Researcher: The target is a DUF3368 domain-containing protein from Bacteroidota, possibly just one domain of it, and the binder is a nanobody.

Target sequence: MIDRIIVADTSVLIALSNIDQLEILKHVYQFIYVTKEVSEEFGEDLPSWIKIEEVKDNKKIELLQLELDRGEASSIVLAIEQENSQLIIDERKGRGIARRMGIKIIGLLGVIIMAKEKGIIQNVRPILKKLEEVGFRISVNLKRKILQRTGEI

Starting nanobody: QVQLVESGGGLVQAGGSLRLSCAASGRTDSIRTMGWFRQAPGKEREFVAAIVLDDGETYYADSVKGRFTISRDNAKNTVYLQMNSLKPEDTAVYYCAARWRSSFGLLDPRLYSYWGQGTQVTVSS

Predicted starting complex, target first:
């Protein structure tokens, strides 16, 4: 049995850190992995449950950088290098590339919904509000669907 | 791969106006968001305004909302910051920034890959 390796892009770390909710990742996944490039972009000390891994195929990173930021590119390559992985990524272009490469993906809002469903958080609504305040874009329709799914409307 | 050049800074009296420009060159077709940040002496760089190029949506820091307007000129790959009703606390070096991301983290400078050299804005009382 192979445990799934959860890889996270820089933007997820920054968004959760800016709203003081980085611990959601710990409680949902126990451990997550980031590339050296993501760690450098984040620029803050990481808690011990966030493991830093080096990507082996740097040429693939350079190729993906033709269309993606280095943090996104390195995260996709790390996910490819794992036998069983899921990538937390939110940027439309990066998500499209990852999906076409057969990587299982999830967005930040999906992680937050999962946290509610596992009883890790009580309500999603206050977290959505904080995310919007720090510049995370959520459409009115998507917000409604999330709140309906979590029973908060 | 992307070069940003700011212009339009200067000295202005409180209540006055300035218009900053940021000209982008290089691989501009990959840019999804452009924005303005500012840094006063002894302070951290802070978000001012951003425009998402995909849909034209704009975002502003609370401290400038209603006084500043970000806009773009598609034909010239140029983004503008119109600054009206200037206050002494607006005094800072203003930086243009660009990134390839469109949806997320508009307020955090760590997610912007390209930066201009900065232009000084000084608002005297």
């Amino acid at each position: 049995m192979i445990d799934r390796i959860i890889v996270a892009d820089t933007s997820v770390l920054i968004a959760l850190s800016n709203i003081d909710q980085l611990e959601i990742l710990k409680h949902v996944y126990q451990f997550i992995y980031v590339t050296k490039e993501v760690s450098e972009e984040f620029g803050e000390d990481l808690p011990s449950w966030i493991k830093i891994e080096e990507v082996k195929d740097n040429k693939k990173i350079e190729l993906l950088q033709l269309e993606l930021d280095r943090g996104e590119a390195s995260s996709i390559v790390l996910a490819i290098e794992q036998e069983n992985s899921q990538l937390i990524i939110d940027e439309r272009k990066g998500r499209g590339i990852a999906r076409r490469m057969g990587i299982k993906i999830i967005g930040l809002l999906g992680v937050i919904i999962m946290a509610k469903e596992k009883g890790i958080i009580q309500n999603v609504r206050p977290i959505l509000k904080k995310l919007e305040e720090v510049g995370f874009r959520i459409s009115v329709n998507l917000k409604r669907k999330i709140l309906q799914r979590t029973g908060e409307i | 791969q992307v070069q940003l050049v700011e212009s339009g800074g200067g000295l202005v009296q409180a209540g006055g106006s300035l218009r900053l420009s940021c000209a982008a060159s290089g691989r501009t077709d990959s840019i999804r968001t452009m924005g303005w940040f500012r840094q006063a002496p002894g302070k951290e760089r802070e978000f001012v305004a951003a425009i998402v190029l995909d849909d034209g949506e704009t975002y502003y820091a609370d401290s400038v909302k209603g006084r500043f307007t970000i806009s773009r000129d598609n034909a010239k790959n140029t983004v503008y910051l119109q600054m009206n009703s200037l206050k002494p606390e607006d005094t800072a070096v203003y930086y243009c920034a660009a990134r390839w991301r469109s949806s997320f983290g508009l307020l955090d400078p760590r997610l912007y890959s390209y930066w201009g050299q900065g232009t000084q804005v000084t608002v005297s009382s």

Numbering is sequential along each chain, not by an antibody scheme. What is the site like?

Modeller: It spans helices and loops, with an acidic cluster (D9, D69, E72, E91), nonpolar side chains (I14, A15, V134, F136) and a basic R137. The nanobody's CDR3 covers most of it, while CDR2 meets target R137 and CDR1 lies near target L66. Every structure and binding outcome here is a prediction, with nothing measured.

Researcher: Each mutant is compared with the template, the best design so far. What does R101S in CDR3 do?

Modeller: It is about as likely to bind, by the model, so the template stays. R101 forms salt bridges with target D9, D69 and E72, whereas serine only rests against E91. Binder S102 also loses its backbone hydrogen bond to E91. The contacts don't explain why these losses cost so little.

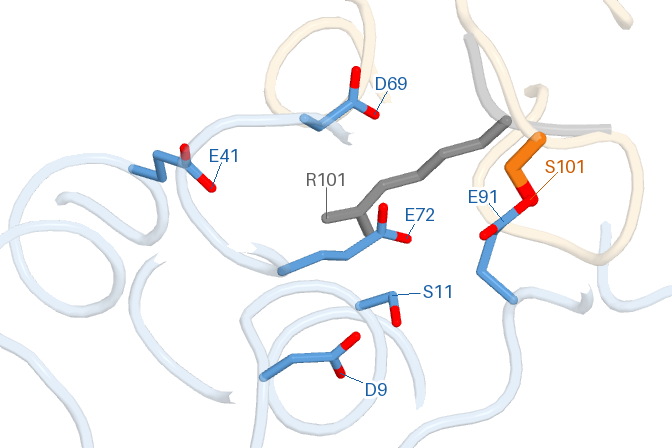
R101S near target D9, D69, E72 and E91, with the old side chain gray, the new one orange and target residues blue. Dashes in these pictures mark polar contacts in a single prediction; only those that persist from model to model count as bonds in the text.

Researcher: And L111F, further along CDR3?

Modeller: That mutant is a poorer predicted binder and is dropped. Leucine packs against target T10, S11 and I14, but with phenylalanine the complex cannot be placed reliably. The rigid ring may be too bulky there.

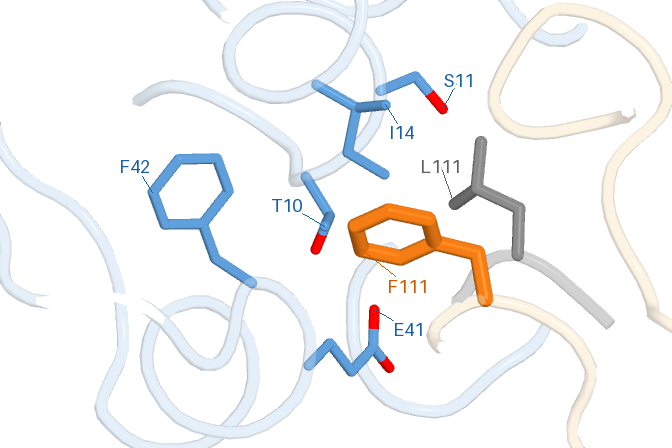
L111F beside target T10, S11 and I14.

Researcher: What about D108N in the same loop?

Modeller: It is expected to be a weaker binder, so aspartate stays. D108 lies against target I14 and hydrogen-bonds to N18, while the mutant has no dependable pose. Asparagine is similar in size but neutral, which suggests the carboxylate matters.

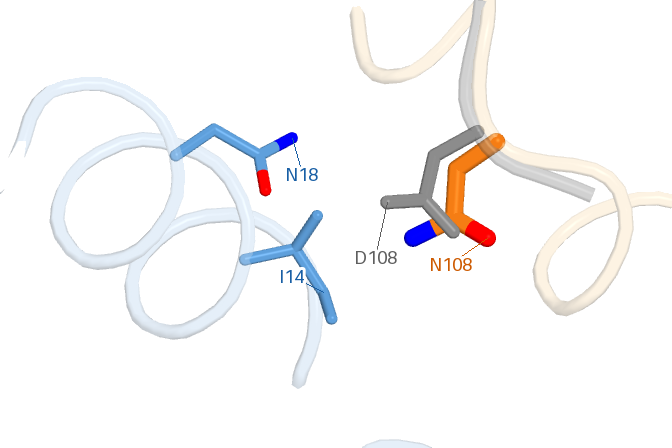
D108N with target I14 and N18.

Researcher: How does F104Y, also in CDR3, fare?

Modeller: It is a better predicted binder and becomes the template. Phenylalanine packs against target S11, A15, L108 and F136. Tyrosine keeps most of that packing and adds hydrogen bonds to S11, D90 and the V12 backbone. Its hydroxyl seems to suit a pocket that mixes nonpolar surface with polar groups.

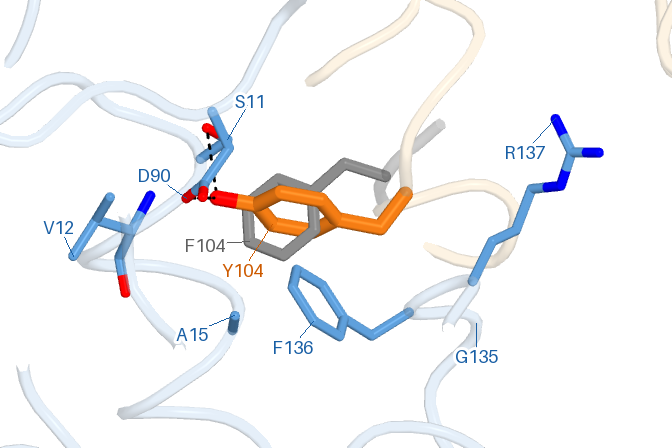
F104Y among target S11, V12, A15, D90 and F136.

Researcher: What happens with D108E?

Modeller: The model makes it less likely to bind, and it is not kept. Glutamate meets target I14 and N18 just as aspartate does. Elsewhere, target R137 loses its packing with binder V52 and its backbone hydrogen bond with binder S103. The longer side chain may nudge the loop in this template.

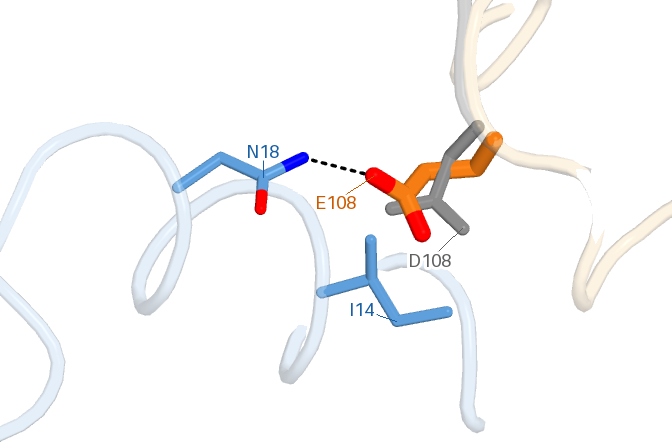
D108E next to target I14 and N18.

Researcher: And R101F?

Modeller: It is a far poorer predicted binder, so arginine remains. In place of the salt bridges to target D9, D69 and E72, there is no trustworthy pose. Since serine is tolerated, lost charge alone is an unlikely cause. A bulky nonpolar ring probably fits badly among those carboxylates.

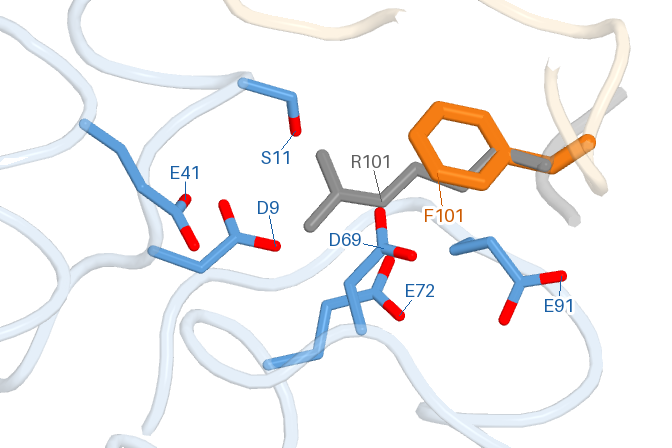
R101F at target D9, D69, E72 and E91.

Researcher: What does its neighbour do as S102G?

Modeller: The mutant is expected to bind about as well, and the template is unchanged. Serine's backbone hydrogen-bonds to target E91 and R137, while glycine only grazes E91. The bonds from binder S103 to R137 and binder Y104 to target D90 also go. Evidently the prediction does not hinge on these bonds.

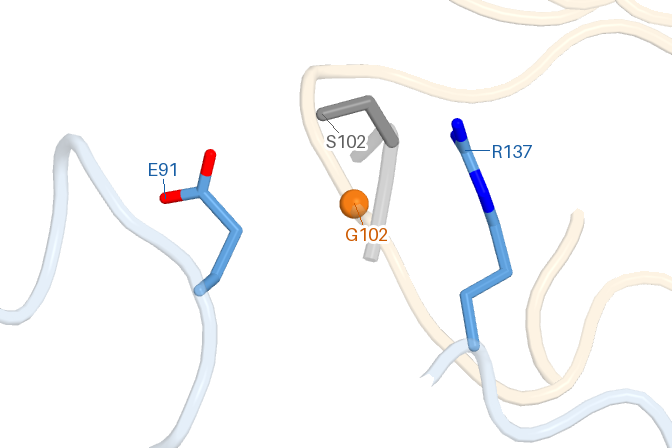
S102G with target E91 and R137.

Researcher: What about W100R in CDR3?

Modeller: This one is more likely to bind, by the model, and takes over as template. Tryptophan packs on target L66, E67 and L68. Arginine lies along E67, L68 and D69, with a backbone hydrogen bond to D69. In CDR1, S30 and R32 gain hydrogen bonds to the backbone of target L66 and E67, although binder S103 loses its bond to R137. A flexible, positive side chain plausibly suits this acidic stretch better than a rigid ring.

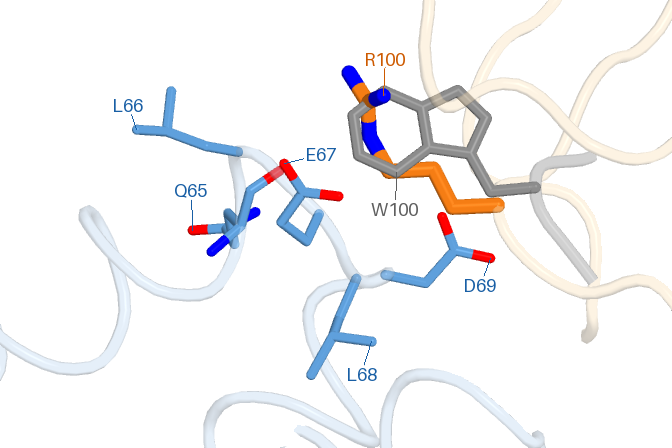
W100R along target L66, E67, L68 and D69.

Researcher: And L106Q, in the same loop?

Modeller: It is expected to be a stronger binder and is carried forward. Leucine has no consistent target contact in this template, and glutamine merely brushes target G135. The contacts offer little explanation, though a polar residue may be more comfortable in an exposed spot.

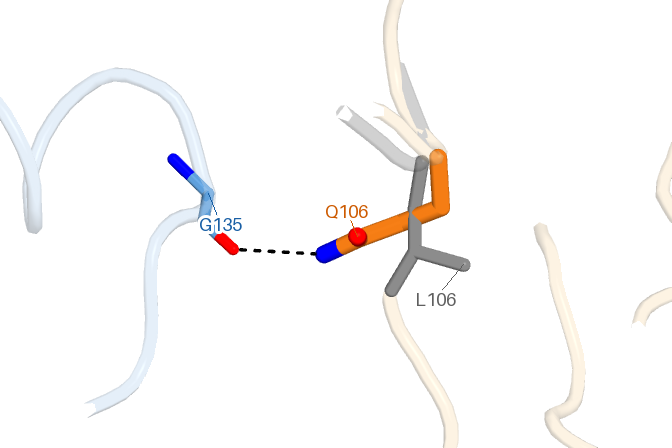
L106Q near target G135.

Researcher: How do R27Y and S30G in CDR1 behave together with R101K?

Modeller: The mutant is neither a better nor a poorer predicted binder, so the template stands. Y27 still packs on target L66 but lacks arginine's hydrogen bond to its backbone, and G30 gives up serine's bonds to L66 and E67. Where R101 pairs with target D9, E41, D69 and E72, lysine pairs only with D69 and leans on E91. Binder Y104 also loses its bond to target S11. The individual effects cannot be separated.

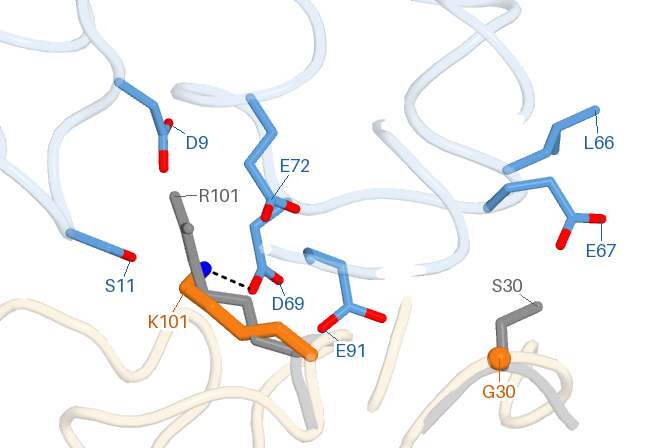
R101K and S30G with target D9, L66, E67, D69, E72 and E91.

Researcher: What does D108E do on the current template?

Modeller: It is a poorer predicted binder here too and is set aside. The contacts with target I14 and N18 persist, and binder R101 and S103 gain some packing. However, S30 and R32 in CDR1 lose their hydrogen bonds to the target backbone, and R32 sits near the like charge of target K93. Any cost appears to be indirect.

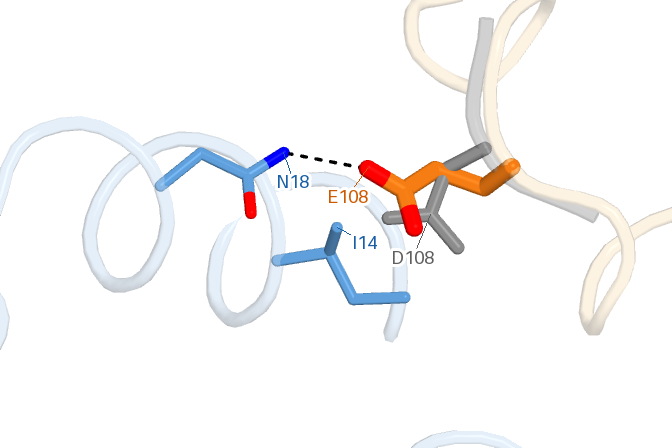
D108E beside target I14 and N18.

Researcher: And R110N in CDR3?

Modeller: By the model, it is much less likely to bind, so R110 stays. Arginine packs against target I14 and F42, hydrogen-bonds to the F42 backbone and forms a salt bridge with E44. With asparagine, no reliable pose emerges. It presumably lacks the reach and charge to do those jobs.

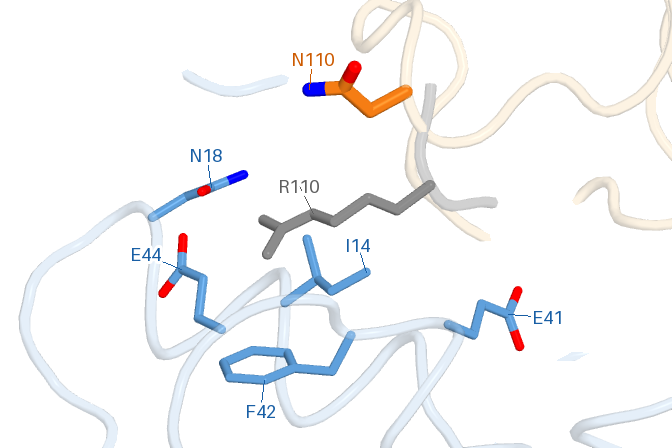
R110N near target I14, F42 and E44.

Researcher: What about R100S, R110Y and S113T together, all in CDR3?

Modeller: That mutant is expected to be a much weaker binder and is discarded. In the template, R100 lies along target E67 to D69, R110 engages I14, F42 and E44, and S113 hydrogen-bonds to D69. The mutant's placement is too uncertain to read contacts from. Losing R110 is a plausible cause, given R110N, but the other mutations may contribute.

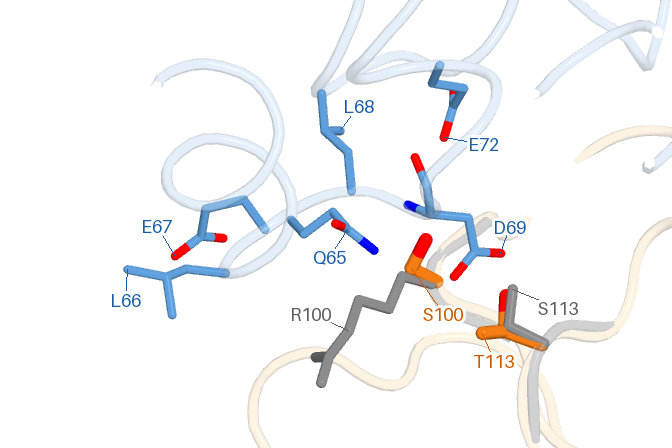
R100S and S113T near target E67, L68 and D69, with the mutant laid onto the earlier design's pose.

Researcher: And R27F in CDR1 with R99G and D108E in CDR3?

Modeller: The combination is a better predicted binder and becomes the template. R27's contacts with target L66 disappear, as does R99's faint touch on D69, and neither replacement makes a steady contact. E108 keeps the contacts with I14 and N18. Binder R100 gains a hydrogen bond to the L66 backbone and V52 packs on target R137, while S30 and R32 lose bonds to L66 and E67. Glycine might let CDR3 settle differently, but no single mutation can take the credit, and D108E alone is unfavorable in earlier templates.

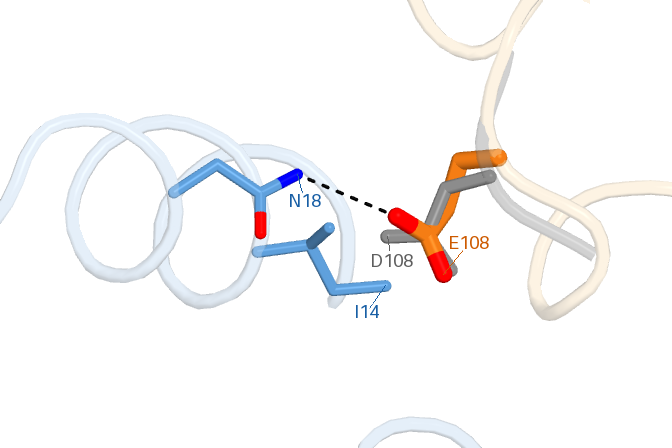
D108E with target I14 and N18.

Researcher: What does Y104A do?

Modeller: It is a far poorer predicted binder, and tyrosine is retained. In this template Y104 packs against target S11, I14, A15 and V134 to F136, and hydrogen-bonds to N18. Alanine holds no steady contact and the pose shifts, with binder R100 leaving target E67 and R101 losing its salt bridge to E72. The ring probably anchors the loop.

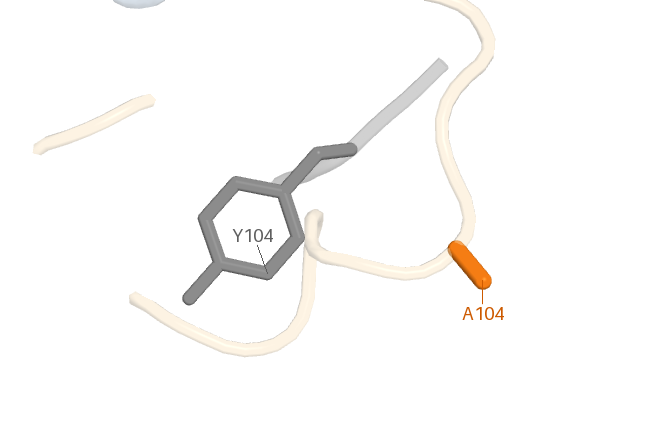
Y104A, with the old binder laid onto the new pose and no target residue close enough to draw.

Researcher: Which design is best overall?

Modeller: The one carrying R27F, R99G, W100R, F104Y, L106Q and D108E. It is a far better predicted binder than the start, with a confidently modelled interface.

Its sequence: QVQLVESGGGLVQAGGSLRLSCAASGFTDSIRTMGWFRQAPGKEREFVAAIVLDDGETYYADSVKGRFTISRDNAKNTVYLQMNSLKPEDTAVYYCAAGRRSSYGQLEPRLYSYWGQGTQVTVSS

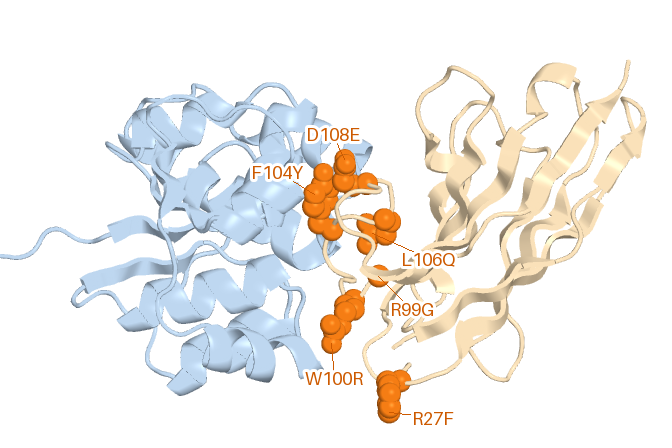
The whole final complex, with the target pale blue, the binder pale orange and side chains that differ from the start as orange spheres.

Researcher: So what does this target want from a binder?

Modeller: The predictions favor an interface carried by CDR3. They prefer tyrosine at binder position 104, between target A15 and F136, and arginine at 110, reaching target F42 and E44. They also favor arginine at 100 along target E67 to D69, leucine at 111 against I14, and glutamine over leucine at 106. Position 108 does best with an acid near target N18: aspartate, or glutamate when accompanied by R27F and R99G.

Arginine at 101 complements the acidic cluster, though serine is tolerated, as is glycine at 102. In CDR2, D55, E57 and Y59 hold target R137, but no mutant tests them. The predictions argue against phenylalanine at 101 or 111, asparagine at 108 or 110, and stripping the ring from 104.